# Fitting a minibinder to an ADF-H domain protein

A tyrosine stands out from a helix of the target, an ADF-H domain-containing protein from Anaeramoeba flamelloides, offering a ring to lean against and a hydroxyl for hydrogen bonding. An 80-residue helical minibinder is modelled around it.

Target sequence: MASCDLNEEIKEKLRKFSFSQAINSAMILKINRKENTVVVDRTIENASMEEFAKYMPDSVPRFILFSYKYVHDETDQYSRFSVPLLLIYFSPPTVQTYLNMVYTATKLTIMDQLKVAKVYDISSEEDMTTEWLRGKLKGYR

Starting binder sequence: SSNSRMARAAASGDDEATEAVMEEVLEADEAGQPVDEEDVRWGVRFLFAKFTRRDLEALAETLKEKNPKGLMYRFLKRRL

This is the structural model for those sequences.
Amino acid sequence: MASCDLNEEIKEKLRKFSFSQAINSAMILKINRKENTVVVDRTIENASMEEFAKYMPDSVPRFILFSYKYVHDETDQYSRFSVPLLLIYFSPPTVQTYLNMVYTATKLTIMDQLKVAKVYDISSEEDMTTEWLRGKLKGYR
Amino acid sequence: SSNSRMARAAASGDDEATEAVMEEVLEADEAGQPVDEEDVRWGVRFLFAKFTRRDLEALAETLKEKNPKGLMYRFLKRRL
């Protein structure tokens, strides 16, 4: 398979992140093409979709694992929240075709490794907003 | 034996080198530039060895949009 296999180091990092359930914590992942490995690009505490947009490179994809605090009804002071683990795939249209194929195959490998609540694809930094994400999660649970 | 870049890369057993040639062949073909038909044949063979049919169907749609007259699209679609 052309997908990156996950080595033991990254598997442990993903496992710890997933089990932590840390509210609004995020991990931006990338593929090291020379080593054919998934690596952590950066970790973010108190993260937001708007902050991710600042870190998205030109013409290269990224994965975002986001332990997102989803408040179901923000108008209700008693509204419950959940902390779904989200996998967001950023791939702008300028990404080379073969590179996008390697990333999308690897996305499936990451999904197999983790129990993510939702997977979303984004092709534009302008779509990386809290409003967009909440629209995607409408009806979650 | 073949003088094709893809065939030589594949024979080397070096997947990293083969992927680099594959990227170049795809870019040239998408741009409508001349490509060696043998590179396309070996490229399609490489793609079927490395990707699922579902991934290759998505690739075919992408290639159709970028260059419906391209050899990569035509050869890939023929095998799907």

Nothing here is measured in a lab: structures and outcomes alike are computed predictions.

The tyrosine is the target's Tyr98, and its helix also carries Thr97, Met101 and Ala105. Each mutant changes the binder and is compared with the running best, which at first is the starting design.

## Around the target's Tyr98 and Arg33

Is the binder with p.Gly43Leu weaker or stronger? Weaker, by prediction, so the change is dropped. Neither glycine nor leucine at this helix 3 position keeps a lasting contact with the target. Yet the target's Tyr98 loses its hydrogen bond to binder Glu19 and its contact with binder Phe46, which suggests that the added bulk disturbs the interface indirectly.

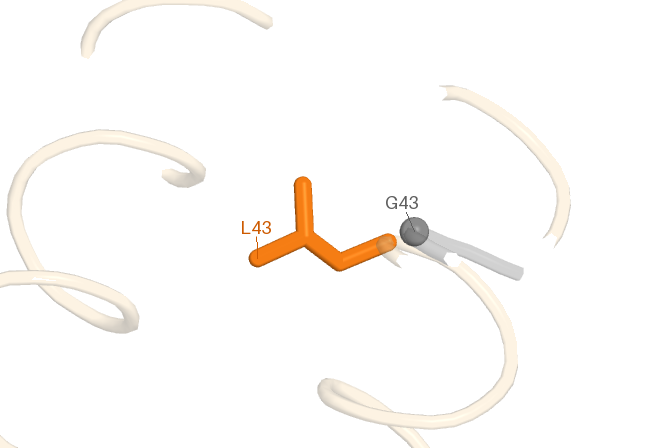
The p.Gly43Leu site has no target residue near enough to draw; close-ups show the old side chain in gray, the new in orange and target residues in blue. These views use one predicted model apiece and draw its polar contacts as dashes; the text counts only contacts that most of the models share.

Is p.Glu23Lys beneficial, detrimental or neutral? The prediction is detrimental. Glu23, on binder helix 2, rests against the target's Tyr98. Lysine keeps that contact and also reaches target Gln96, but it brings a positive charge close to target Arg33. Repulsion is a plausible cost, and glutamate stays.

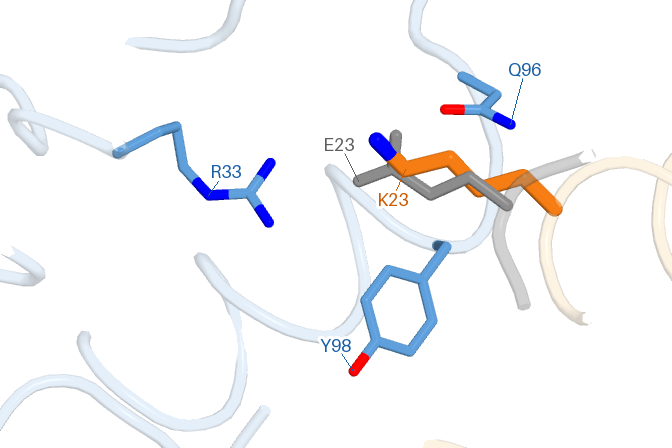
The p.Glu23Lys change is shown with target Arg33, Gln96 and Tyr98.

Does the p.Glu19His mutant lose affinity for the target? Yes, predicted affinity falls. Glu19, also on binder helix 2, forms a salt bridge with target Arg33 while touching and hydrogen-bonding to target Tyr98. Histidine preserves the tyrosine contacts but loses the salt bridge, and binder Phe46 slips off the tyrosine. A mostly uncharged ring is probably a poor substitute for a carboxylate beside arginine, so Glu19 remains.

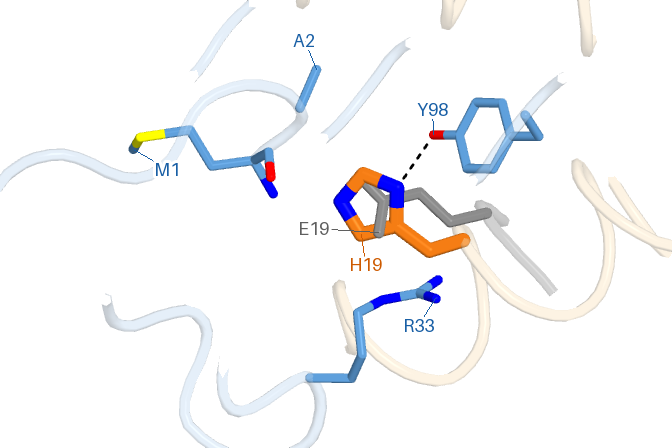
Target Met1, Ala2, Arg33 and Tyr98 are drawn around p.Glu19His.

Should we expect p.Glu23Tyr to boost binding? No, expect a steep decline. Where glutamate lies against the target's Tyr98, the bulky aromatic leaves the binder without a reliable placement, so there are no new contacts to interpret. Both replacements tried here remove a negative charge near target Arg33, which may be part of their cost. The starting design stands.

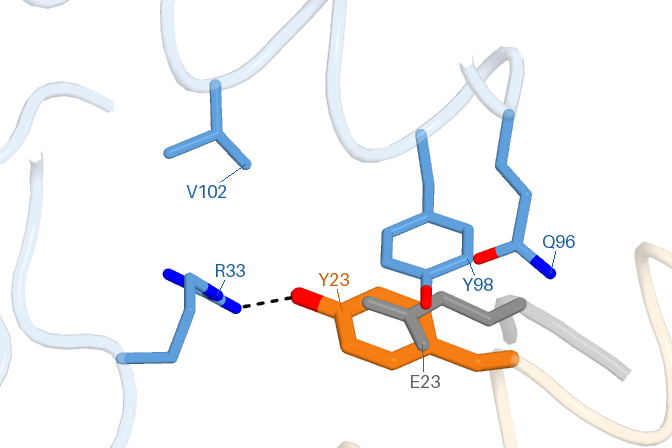
This view of p.Glu23Tyr includes target Arg33, Gln96, Tyr98 and Val102.

## The helix face from target Tyr98 to Ala105

Is there any binding penalty from p.Leu59Pro? Yes, a large one is predicted, and the change is discarded. Leu59 extends from binder helix 4 onto the target's Met101, whereas the mutant cannot be positioned with confidence. Proline lacks the backbone NH that a helix uses for hydrogen bonding, so it may distort the helix as well as remove a nonpolar contact.

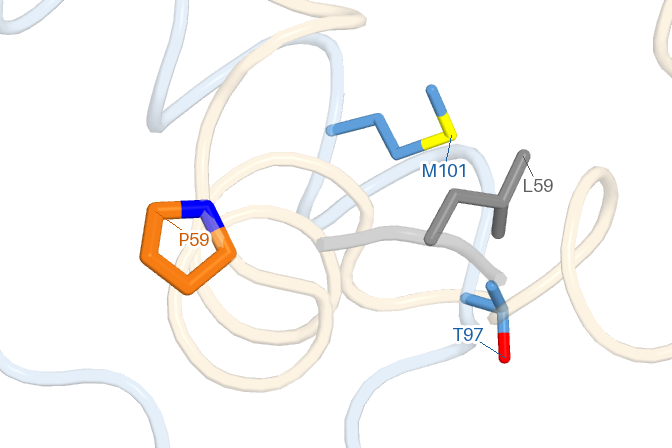
The p.Leu59Pro mutant is overlaid on the earlier design's pose, beside target Thr97 and Met101.

Does p.Leu26Ala + p.Glu27Asp make the binder weaker or stronger? Much weaker, as modelled, and neither change is kept. On binder helix 2, Leu26 leans on the target's Tyr98, while Glu27 only grazes target Gln96. With both shortened, no dependable complex emerges. Losing the leucine's hydrophobic surface is a plausible cause, but this mutant cannot separate the two changes.

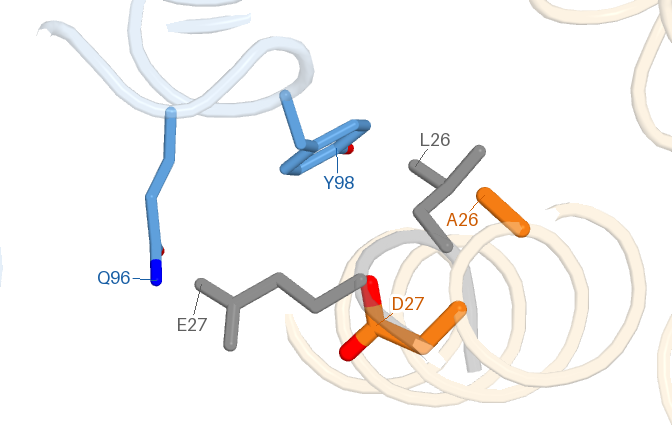
The p.Leu26Ala + p.Glu27Asp changes appear with target Gln96 and Tyr98.

Which word suits p.Phe51Leu: beneficial, detrimental or neutral? Strongly detrimental, according to the prediction. From a binder loop, Phe51 spreads across the target's Ala2, Tyr98, Met101 and Ala105. With leucine, the binding arrangement becomes uncertain. Since leucine is also hydrophobic, the size and flat shape of the ring probably matter here, and phenylalanine is retained.

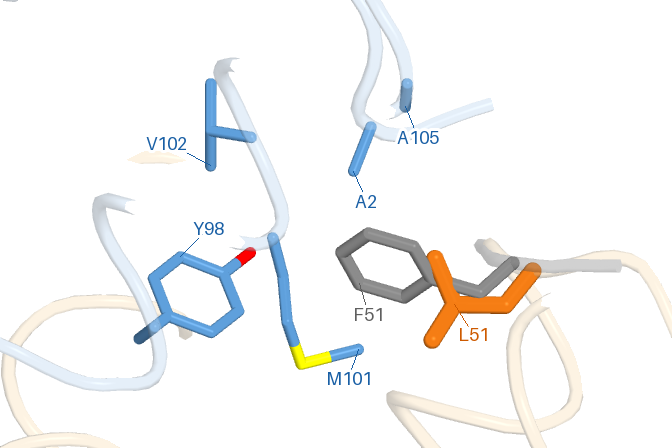
Laid onto the earlier design's pose, p.Phe51Leu is shown with target Ala2, Tyr98, Met101, Val102 and Ala105.

Does p.Leu26Trp cost the binder affinity? Yes, a great deal of predicted affinity is lost. Leucine sits against the target's Tyr98, but the tryptophan mutant has no trustworthy fit. Its large, rigid indole may be too much for the space between binder helix 2 and the target. The running best is still the starting design.

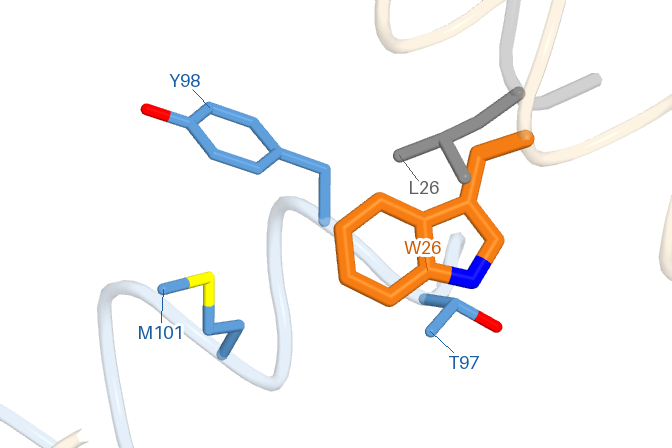
Target Thr97, Tyr98 and Met101 accompany p.Leu26Trp.

## Beside the target's Asn100 and Met101

Should we expect a boost from p.Val25Ile + p.Thr62Tyr? Yes, a large boost is predicted. Binder position 25, on helix 2, makes no persistent target contact before or after. Thr62 on helix 4 makes none either, but the longer tyrosine reaches the target's Thr97 and Asn100. Binder Glu30 also settles against Thr97, while binder Glu19 gives up its hydrogen bond to target Tyr98.

The new ring plausibly widens the interface, although isoleucine could help within the binder, and neither change is tested alone. Both go forward in the new running best.

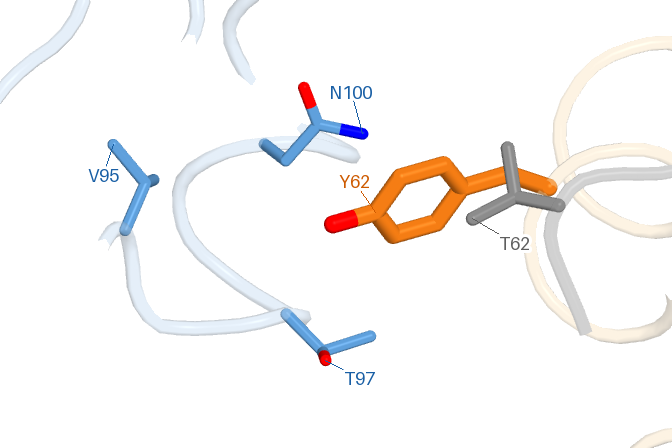
The p.Thr62Tyr change is shown with target Val95, Thr97 and Asn100, with the old binder laid onto the new pose.

Does p.Leu59Lys carry any binding penalty? Yes, the computed penalty is heavy, and the change is set aside. Binder Leu59 now touches the target's Met101 and Thr104. Lysine still contacts Met101 and hydrogen-bonds to its backbone and to Thr104, while binder Leu26 loses touch with Met101. The new bonds probably cannot repay the cost of drawing a charged group out of water into a largely nonpolar spot.

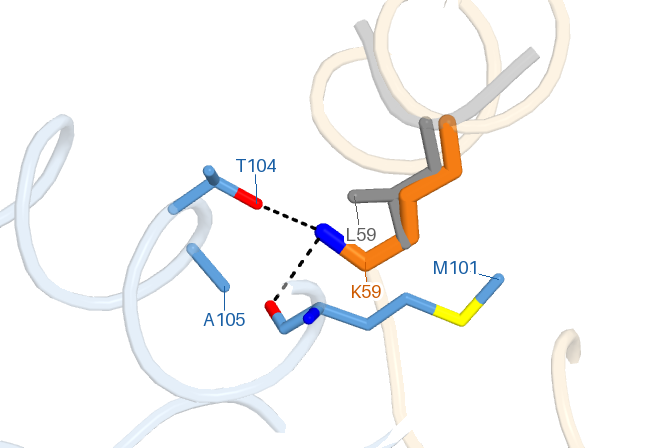
This close-up places p.Leu59Lys among target Met101, Thr104 and Ala105.

Is binding weaker or stronger with p.Leu47Lys? Far weaker, the prediction says. Leu47, on binder helix 3, only brushes the target's Tyr98 and Met101, yet the lysine mutant has no credible placement. Such light contacts do not explain so large a loss. The leucine, which stays, may support the binder's own hydrophobic core.

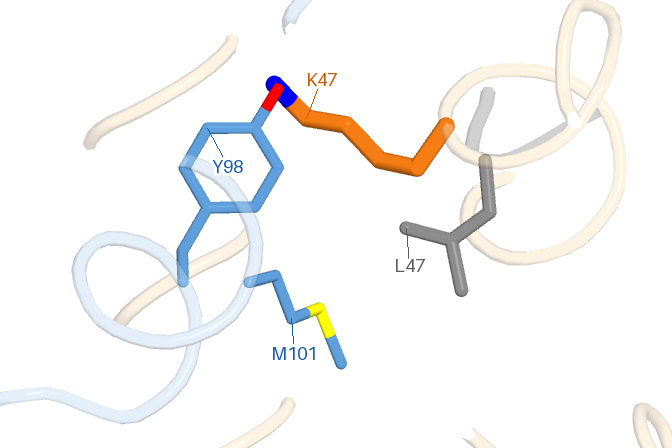
The p.Leu47Lys mutant is superimposed on the earlier design's pose, with target Tyr98 and Met101.

On the present running best, is p.Phe51Leu beneficial, detrimental or neutral? It is again predicted to be strongly detrimental. Here the binder's ring covers target Ala2, Tyr98, Met101, Val102 and Ala105, and leucine once more leaves the complex unresolved. The gains made elsewhere apparently cannot replace this aromatic contact, so Phe51 remains.

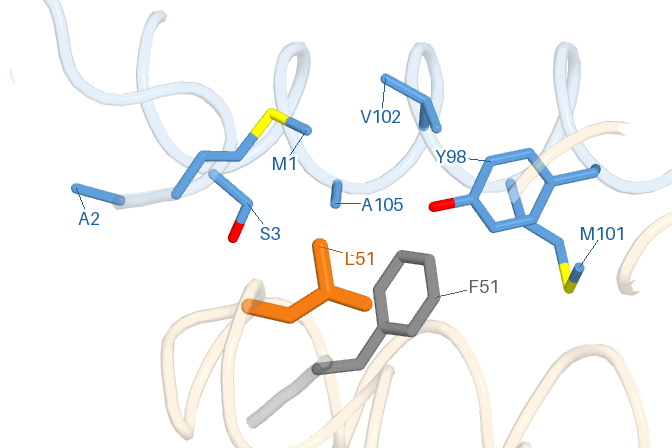
Target Met1, Ala2, Ser3, Tyr98, Met101, Val102 and Ala105 are drawn around p.Phe51Leu.

## Near the target's Ser3 and Thr109

Does the p.Asp55Gln mutant lose affinity? No, it gains predicted affinity and becomes the running best. Asp55, on binder helix 4, touches the target's Ala105. Glutamine keeps that contact and adds hydrogen bonds to target Ser3, Thr109 and the backbone of Ala105. It is longer than aspartate and can donate hydrogen bonds as well as accept them, which likely suits these hydroxyl and backbone groups.

Other contacts shift too. Binder Met22, Glu23 and Leu47 gain contact with target Tyr98, Thr97 and Met101, respectively. Binder Glu30 no longer presses against Thr97, and binder Phe51 eases off target Ala2 and Met101.

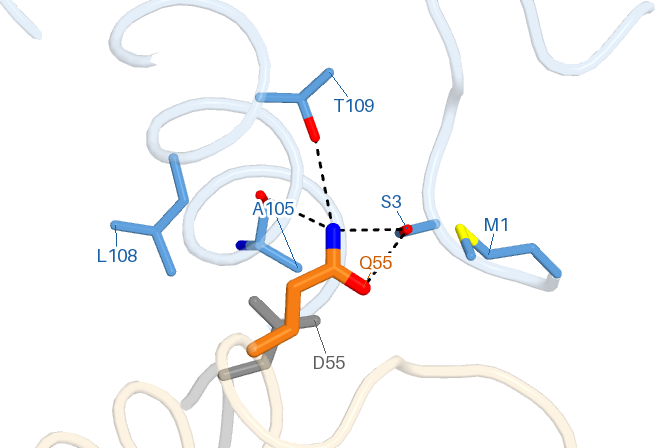
The p.Asp55Gln change appears with target Met1, Ser3, Ala105, Leu108 and Thr109.

Is p.Lys50Arg likely to boost binding? No, expect about the same, so lysine stays. This residue of binder helix 3 forms a backbone-to-backbone hydrogen bond with the target's Ser3, and arginine does likewise. A main-chain bond is available to either residue, which may explain the tolerance, even though binder Met22 loses contact with target Tyr98.

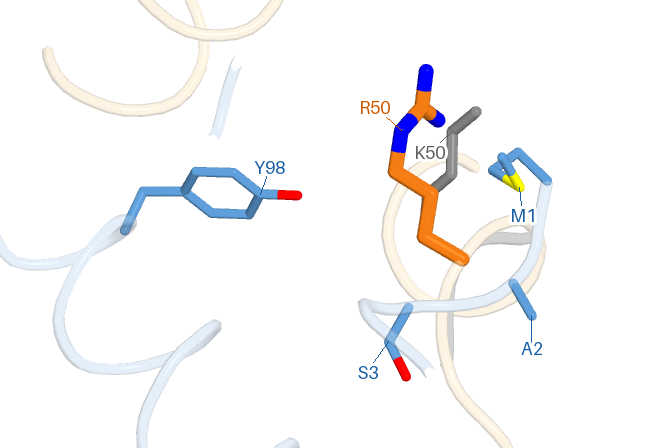
This view shows p.Lys50Arg with target Met1, Ala2, Ser3 and Tyr98.

## From the rim back to the target's Met101

Is there a binding penalty from p.Glu19Asp? None is predicted, and no bonus either. The shorter acid keeps the salt bridge to target Arg33 and the contact with target Tyr98, to which it adds a hydrogen bond. Among other shifts, binder Glu27 gains a hydrogen bond to target Gln96, and binder Ala58 leaves target Leu108. Taken with the histidine mutant, this suggests that charge matters more than length at position 19. Glutamate is kept.

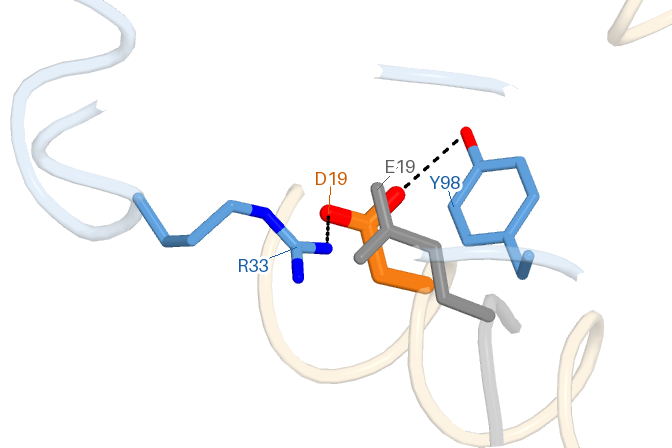
Target Arg33 and Tyr98 are shown beside p.Glu19Asp.

Is the binder weaker or stronger with p.Glu30Tyr? Neither, as computed, and the change is not adopted. Glu30, on binder helix 2, hydrogen-bonds to the target's Thr97, whereas tyrosine finds no consistent partner on the target. That bond seems to contribute little, perhaps because water can satisfy the same groups.

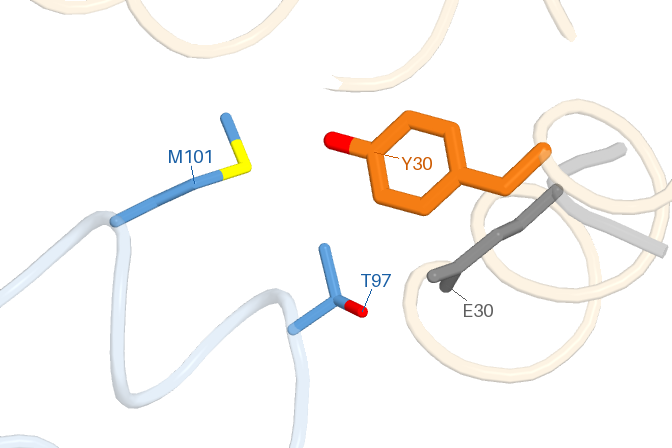
The p.Glu30Tyr change is drawn with target Thr97 and Met101.

Would you call p.Thr52Ser beneficial, detrimental or neutral? The predicted effect is neutral. Although this loop position adjoins the binder's Phe51, neither threonine nor serine holds on to the target. Removing a methyl group appears to disturb little, and the running best is unchanged.

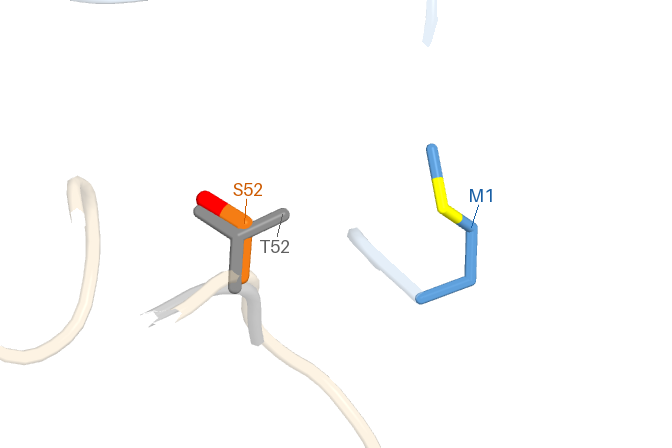
This close-up shows p.Thr52Ser with target Met1.

Does the p.Leu59Ile mutant lose affinity for the target? No, its modelled affinity rises, and the change is kept. Leucine touches the target's Met101 and Thr104, while isoleucine touches only Met101. Binder Glu27 gains a hydrogen bond to target Gln96, and binder Lys66 comes to rest on target Thr97. Meanwhile, binder Glu23 stops packing against Thr97, and binder Tyr62 loses its hydrogen bond to target Asn100 and its contact with Met101.

These trades do not clearly explain the gain. Unlike proline or lysine, isoleucine is both nonpolar and compatible with a helix, and its different branching may let helix 4 sit more comfortably.

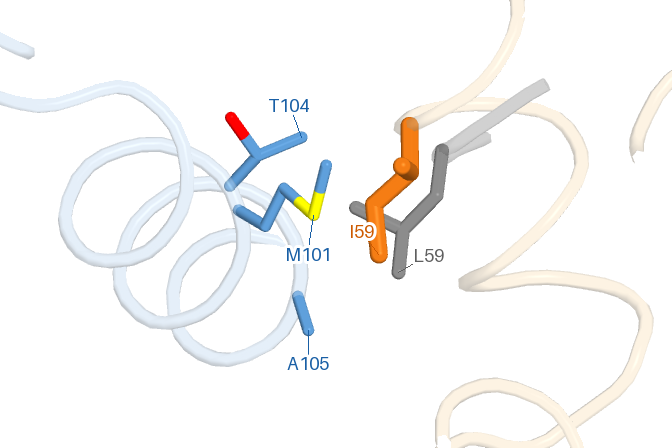
Target Met101, Thr104 and Ala105 are drawn beside p.Leu59Ile.

## The whole interface

The best design overall carries p.Val25Ile + p.Asp55Gln + p.Leu59Ile + p.Thr62Tyr. It is predicted to bind far better than the starting design, and its interface is modelled with confidence.

Final binder sequence: SSNSRMARAAASGDDEATEAVMEEILEADEAGQPVDEEDVRWGVRFLFAKFTRRQLEAIAEYLKEKNPKGLMYRFLKRRL

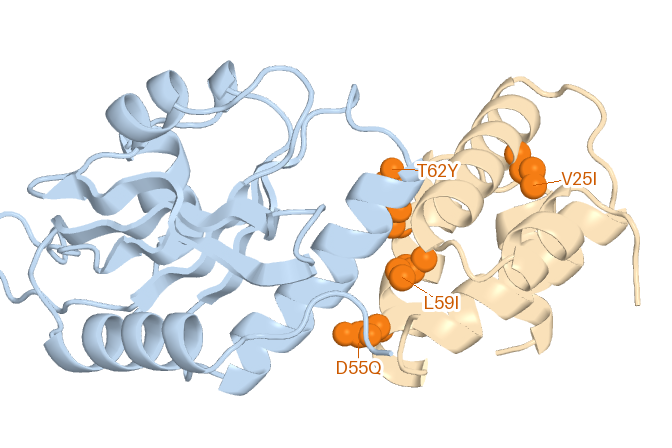
The final complex is shown with the target in pale blue, the binder in pale orange and the side chains that differ from the start as orange spheres.

The predictions favor a binder that wraps the target's Tyr98 and Met101 in well-fitted hydrophobic side chains. On the binder, that means an aromatic ring at 51, leucines at 26 and 47, and a branched nonpolar residue at 59, preferably isoleucine. Binder Met22, Phe46 and Leu63 complete this surface, though they are not varied.

Around that center, the predictions favor an acid at binder position 19 to pair with target Arg33, glutamate at binder position 23, and glutamine at 55 to hydrogen-bond with target Ser3, Ala105 and Thr109. Binder Tyr62, reaching target Thr97 and Asn100, is favored in combination with binder Ile25. Binder positions 30, 50 and 52 tolerate the replacement tried at each.

The predictions argue against lysine at binder positions 23, 47 and 59, histidine at 19, proline at 59, and shrinking Phe51 to leucine. They also disfavor shortening Leu26 and Glu27 together, and placing a bulky aromatic at 23 or 26, where the binder already meets the target's tyrosine.